The target is the N-terminal domain-containing PadR transcription regulator from Bacillota, with this sequence: MPREQFQNLTEPMYYILISLIEERCGVDIMASVEEISKGRVKVGPGTLYALLGRFEKEGIIRETEVVGRKRSYIITNKGLEILKDEYNRLILLVEDGKSFLGGYNNGIGK

The starting design is a 74-residue minibinder: NKKMKKILKLIRKYLGPFLSEEALREFEIFVRVMFEKPNFTFDDFYELQYLYKDPEEREAFEKFLDEVEKVFKQ

The site centres on target residues G44 to A50, where a loop runs into a helix. From the binder's second helix, E26 hydrogen bonds to target G46 and T47, while F30, V33 and M34 gather around target Y49. The binder's third helix reaches target G26, V27 and M30 and faces a basic target loop, R69, K70 and R71.

All structures and binding effects here are model predictions, so experiments might show something different. Each round mutates the parent sequence, meaning the best design so far.

Q: F30L/D43S/L51V: keep or toss, going by predicted binding?

A: Toss; predicted binding worsens greatly, and the variant has no reliable placement on the target. In the parent, F30 lies against target P45 and Y49, D43 forms a salt bridge with target R69, and L51 touches target M30 and P45. Shrinking two hydrophobic side chains while removing a charge probably takes away too much, though the effects cannot be separated.

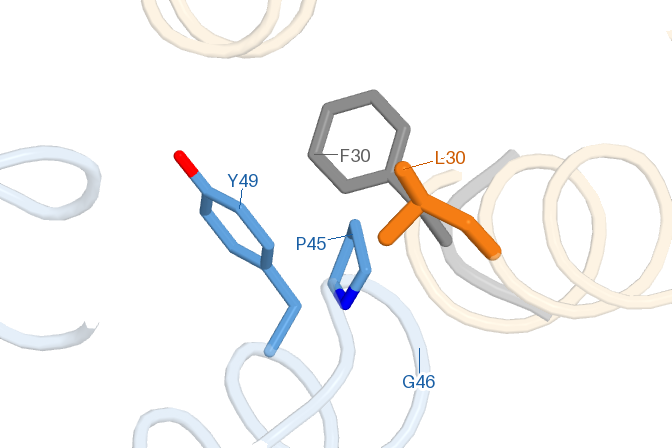
F30L beside target P45, G46 and Y49, with the old side chain gray, the new one orange and target residues blue. Dashes in these pictures mark polar contacts in a single prediction; the discussion ignores those that don't recur across predictions.

Q: Is I29L/F40L/E69K predicted to bind better than the parent sequence, worse, or the same?

A: Better, and it becomes the parent sequence. L29 rests on target G46 as isoleucine does, position 40 still only grazes target R71, and position 69 has no lasting target contact with either charge. These contacts do not explain the gain.

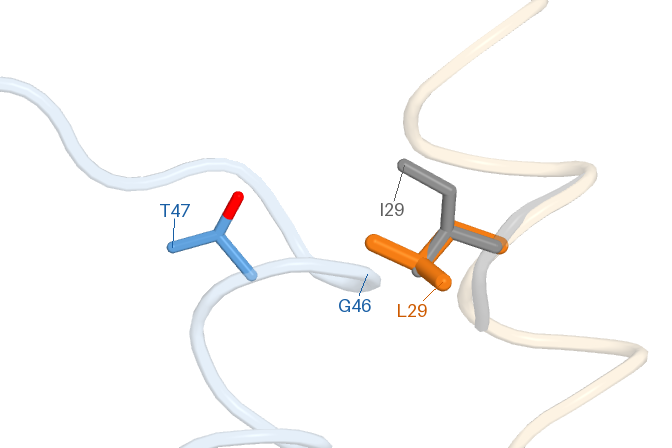
I29L beside target G46 and T47.

Q: What's E26L/D43Y likely to do to binding?

A: Likely diminish it sharply, according to the prediction, which finds no convincing bound arrangement. The parent's E26 hydrogen bonds to the backbone of target G46 and T47 at the start of a helix, where exposed amide groups typically welcome a carboxylate. Leucine's side chain cannot accept those bonds, and tyrosine lacks the charge that pairs D43 with target R69. Either loss could matter, and the parent stays.

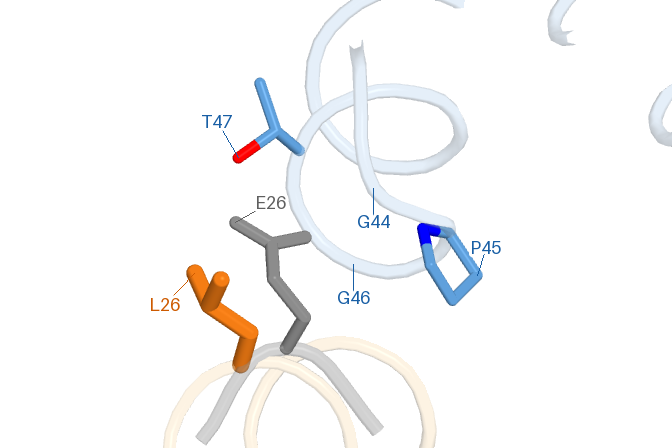
E26L overlaid on the parent's pose, with target G44, P45, G46 and T47.

Q: How does predicted affinity change with Y46E/Q49T?

A: It falls, so both mutations are dropped. Binder Y46 leans on target R69, whereas E46 forms a salt bridge with it. Binder position 49 makes no steady contact either way, but L51 loses a contact with target V27. The new charge pair may be a poor trade for aromatic packing, or threonine may suit the binder's helix less well.

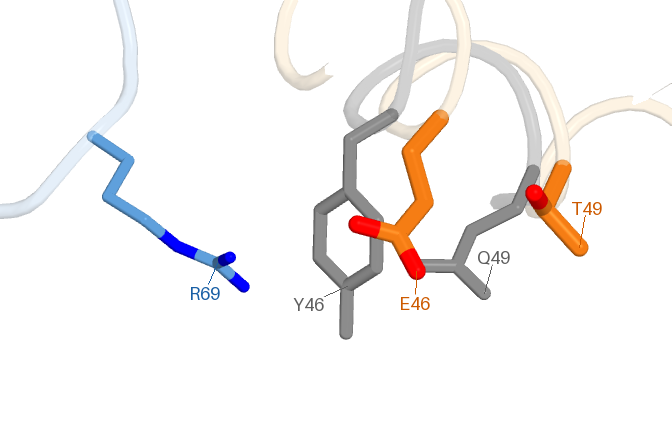
Y46E/Q49T with target R69.

Q: E26M/K37R/L48M: does the binding prediction say keep or toss?

A: Toss; computed binding is far worse, with no dependable pose. In the parent, K37 pairs with target E56 and L48 touches target P45. Their replacements preserve charge and hydrophobicity respectively, so suspicion falls mainly on losing E26's hydrogen bonds, although that change is not isolated.

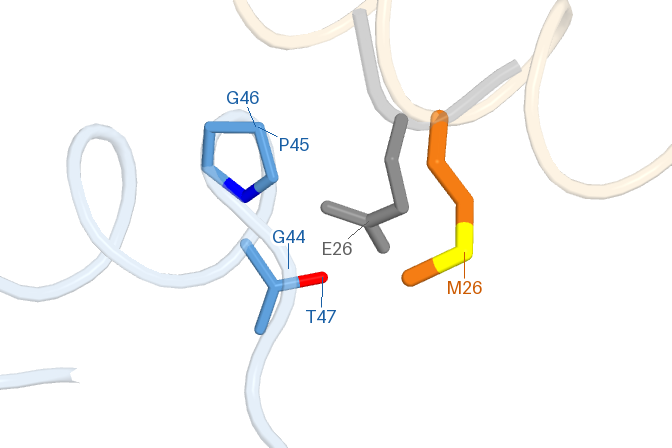
E26M overlaid on the parent's pose, with target G44, P45, G46 and T47.

Q: Is R25K/F27L expected to bind better, worse, or the same as the parent sequence?

A: Better, and both mutations carry forward. Neither position has a steady target contact beforehand, and afterwards L27 merely brushes target P45. So little changes at the interface that the reason remains unclear.

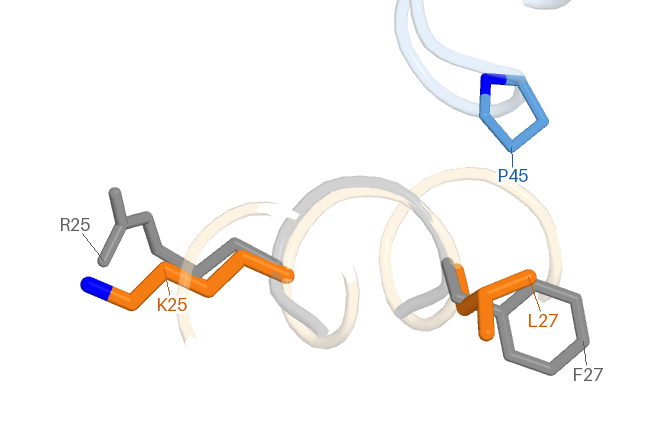
R25K/F27L with target P45.

Q: What's N1S/M4E likely to do to binding?

A: Likely nothing; predicted binding is about the same, and the parent sequence stays. Both positions lie at the binder's N-terminal end, and neither engages the target before or after mutation.

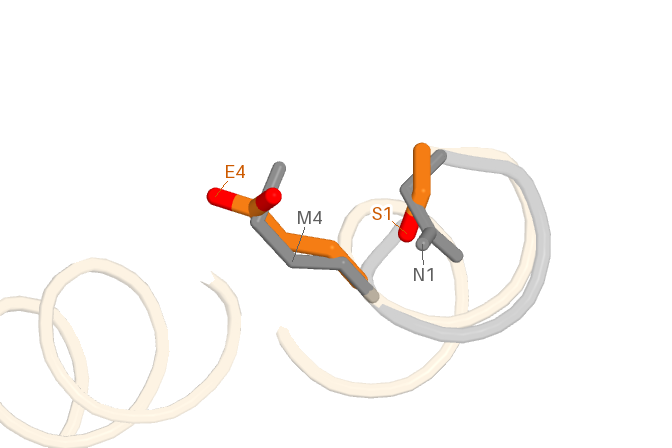
N1S/M4E, with no target residue near enough to draw.

Q: What happens to predicted affinity with F18N/Y50E?

A: It rises, making this the new parent sequence. Binder Y50 only skims target V27, while E50 settles against it and forms a salt bridge with target K70. That attraction plausibly outweighs the nearby negative charge of target D28. Position 18, in the binder's first helix, has no lasting target contact, though an indirect contribution is possible.

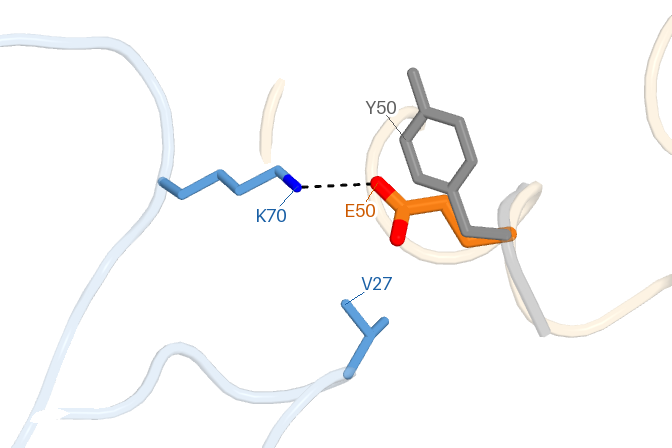
Y50E beside target V27 and K70.

Q: D44L/L51F: keep or toss, on computed binding?

A: Toss; predicted binding worsens greatly. L44 still touches target R71 but cannot keep aspartate's salt bridge. F51 retains contact with target M30 and exchanges target P45 for V27. Meanwhile, binder E47 gives up its hydrogen bonds to the backbone of target G26 and V27 and bonds to target Y49 instead, and D43 stops packing against target R69. The lost charge, the bulkier ring or both may unsettle the third helix.

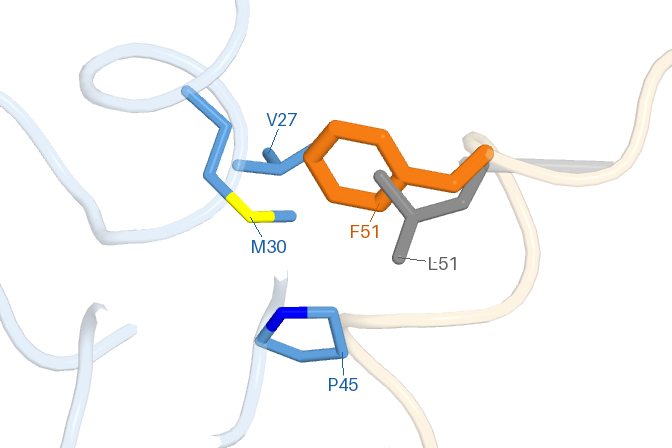
L51F among target V27, M30 and P45.

Q: Is L27A/E47R/E50D better, worse, or the same as the parent sequence in predicted binding?

A: Much worse, so it is discarded. R47 loses glutamate's bonds to the backbone of target G26 and V27 and puts a positive charge beside target K70. D50 still touches target V27 but loses the K70 salt bridge, perhaps because it is shorter. Binder A27 and E26 also lose touch with target P45. Both charge and reach seem to matter near this lysine.

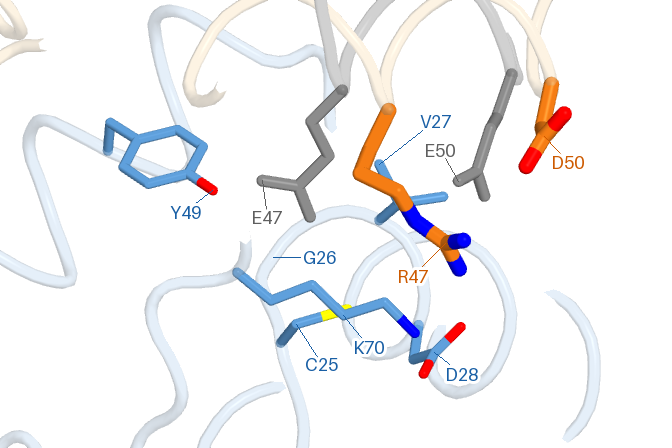
E47R/E50D with target C25, G26, V27, D28, Y49 and K70.

Q: What's E26P/F30N likely to do to binding?

A: Likely diminish it severely; the prediction yields no trustworthy complex, and the parent stands. Proline removes the carboxylate that meets target G46 and T47 and may distort the binder's second helix. Asparagine puts a small polar group where F30 covers target P45 and Y49. Either could account for the result.

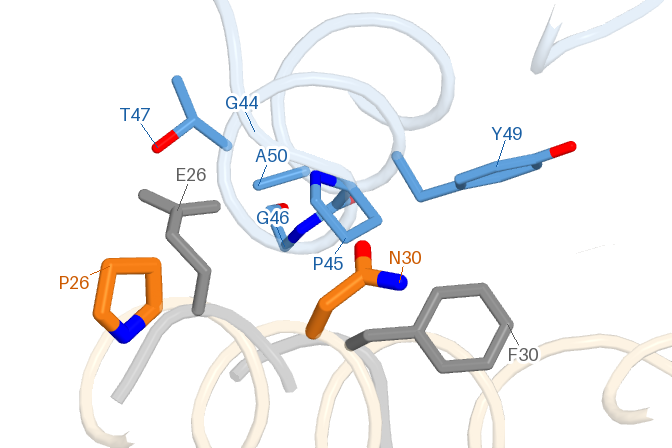
E26P/F30N overlaid on the parent's pose, with target G44 to T47, Y49 and A50.

Q: How does predicted affinity respond to E26Q/D44V/E47S?

A: It falls steeply, and nothing carries forward. Q26 preserves glutamate's contacts, which points toward the other mutations without clearing this one. V44 lets go of target R71, and the short S47 no longer bonds to the backbone of target G26 and V27. The salt bridge from K37 to target E56 and the backbone hydrogen bond from N39 to target R71 disappear too.

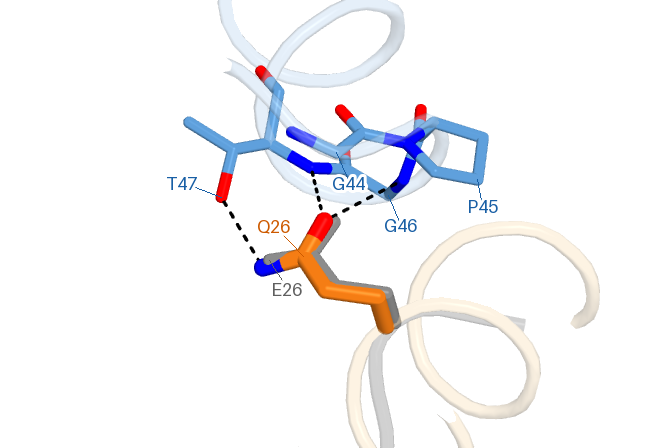
E26Q beside target G44, P45, G46 and T47.

Q: L27M/F30M/E50R: keep or toss, as modelled?

A: Toss; modelled binding is far worse. The methionines touch the same target residues as their predecessors. R50 pairs with target D28, and K37 gains a salt bridge to target E63, but R50 also sits near the positive target K70, and binder E47 loses its hold on target G26 and V27. The new salt bridges apparently cannot make up for this disruption, the missing aromatic ring, or both.

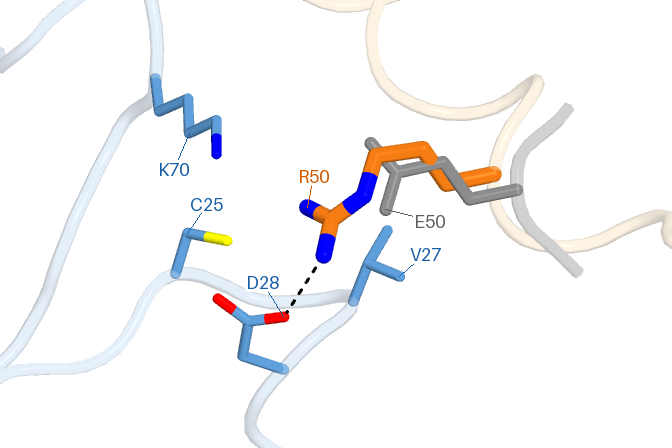
E50R with target C25, V27, D28 and K70.

Q: Is E26L/N39E predicted to bind better than the parent sequence, worse, or the same?

A: Far worse, with no credible docking, so the parent remains. Leucine again strips position 26 of its side-chain hydrogen bonds. N39, in a binder loop, hydrogen bonds to target R71 in the parent. Glutamate could in principle pair with that arginine, but its own effect cannot be read here.

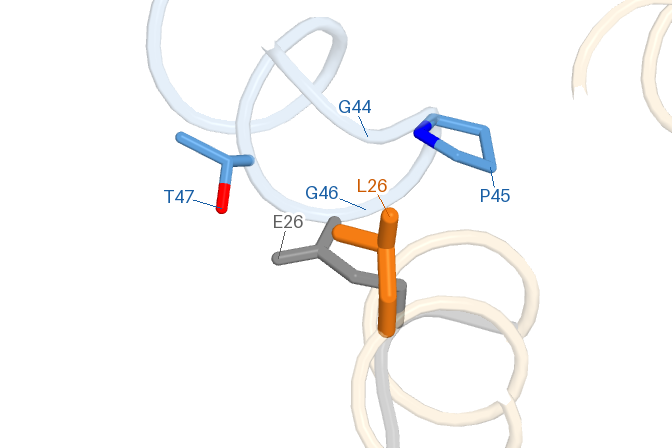
E26L overlaid on the parent's pose, beside target G44 to T47.

Q: What's D44N/E50A likely to do to binding?

A: Likely diminish it, by the prediction, so the variant is set aside. N44 loses contact with target R71 despite being close to aspartate in size, suggesting that charge matters there. A50 forfeits the salt bridge to target K70 and scarcely reaches target V27. Backbone-mediated hydrogen bonds also vanish between N39 and target R71, and between E47 and target G26 and V27.

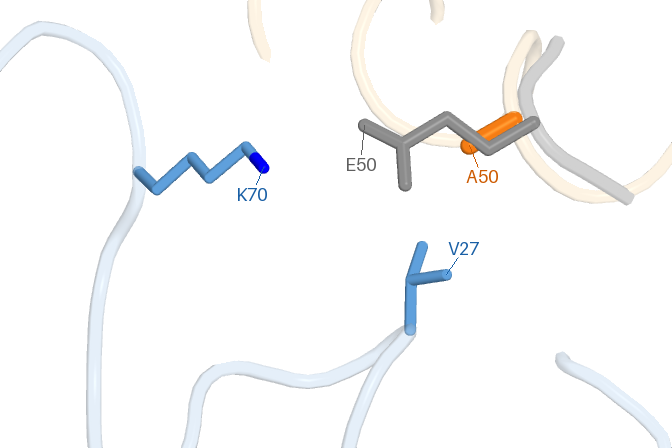
E50A beside target V27 and K70.

Q: What change in predicted affinity follows from E26N/D44Q/E47L?

A: It drops sharply, leaving no reliable pose, and the parent is retained. Three acidic side chains go at once. Asparagine may be too short to reach target G46 and T47, glutamine cannot form a salt bridge with target R71, and leucine's side chain offers no hydrogen bonds to target G26 and V27.

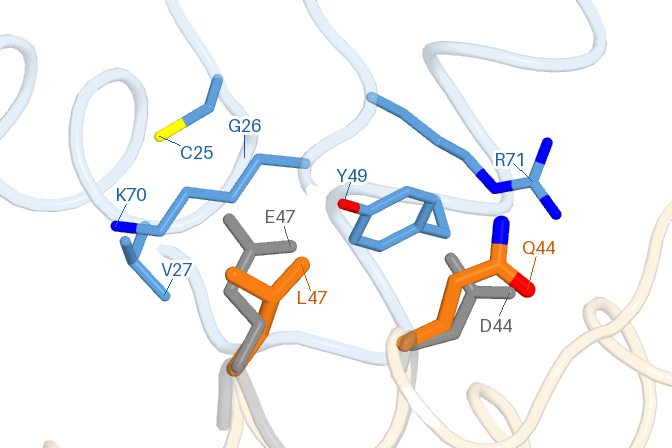
D44Q/E47L overlaid on the parent's pose, with target C25, G26, V27, Y49, K70 and R71.

Q: F30L/L51Q: keep or toss, going by predicted binding?

A: Toss; predicted binding worsens greatly, and the binder's placement becomes uncertain. The parent's F30 and L51 both touch target P45 and extend to target Y49 and M30 respectively. A smaller side chain at one position and a polar one at the other probably cover this hydrophobic patch poorly.

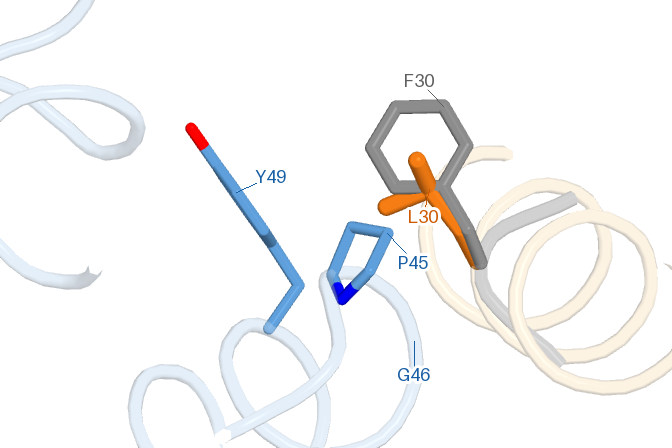
F30L with target P45, G46 and Y49.

Q: Is E26N/D44E expected to bind better, worse, or the same as the parent sequence?

A: Much worse, with no well-defined complex, so it is dropped. N26 is shorter than glutamate and neutral, while E44 keeps its charge but is longer than aspartate. The bonds to target G46, T47 and R71 may depend on precise reach, though neither mutation is tested alone.

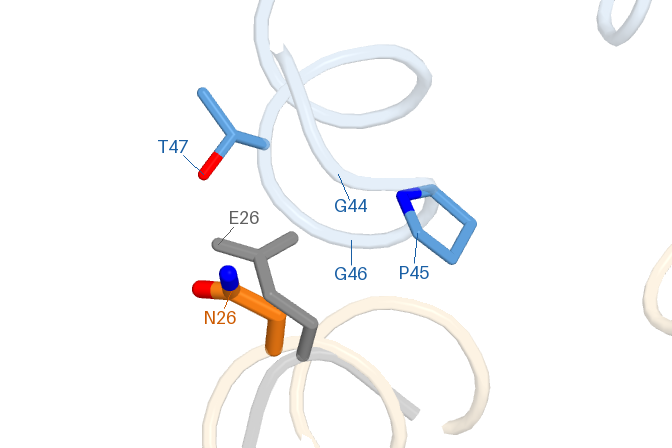
E26N overlaid on the parent's pose, with target G44, P45, G46 and T47.

The best design overall comes from round 8, carries F18N/R25K/F27L/I29L/F40L/Y50E/E69K, and is predicted to bind far better than the start, with a confidently modelled interface. Its sequence is: NKKMKKILKLIRKYLGPNLSEEALKELELFVRVMFEKPNLTFDDFYELQELYKDPEEREAFEKFLDEVKKVFKQ

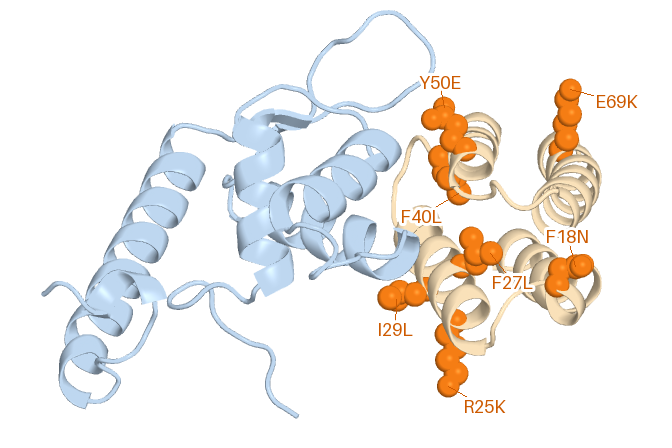
The final complex, with the target pale blue, the binder pale orange and side chains that differ from the start as orange spheres.

The predictions favor a hydrophobic centre bordered by acidic side chains, although individual roles are inferred from mutations made in groups. At the centre, binder L29, F30, V33, M34, L48 and L51 cover target P45, G46, Y49, A50 and M30, with phenylalanine preferred at binder position 30 and leucine at 51. Binder E26 bonds to the backbone of target G46 and T47, and binder E47 does the same for target G26 and V27. Binder D43, D44 and E50 pair with target R69, R71 and K70 respectively, supported by N39 at target R71 and K37 at target E56.

The predictions disfavor nonpolar or shortened side chains at binder positions 26 and 47, loss of the acids facing the basic loop, positive charges beside target K70, and smaller or polar residues over the hydrophobic patch. A new salt bridge looks most useful when the existing packing and backbone hydrogen bonds survive alongside it.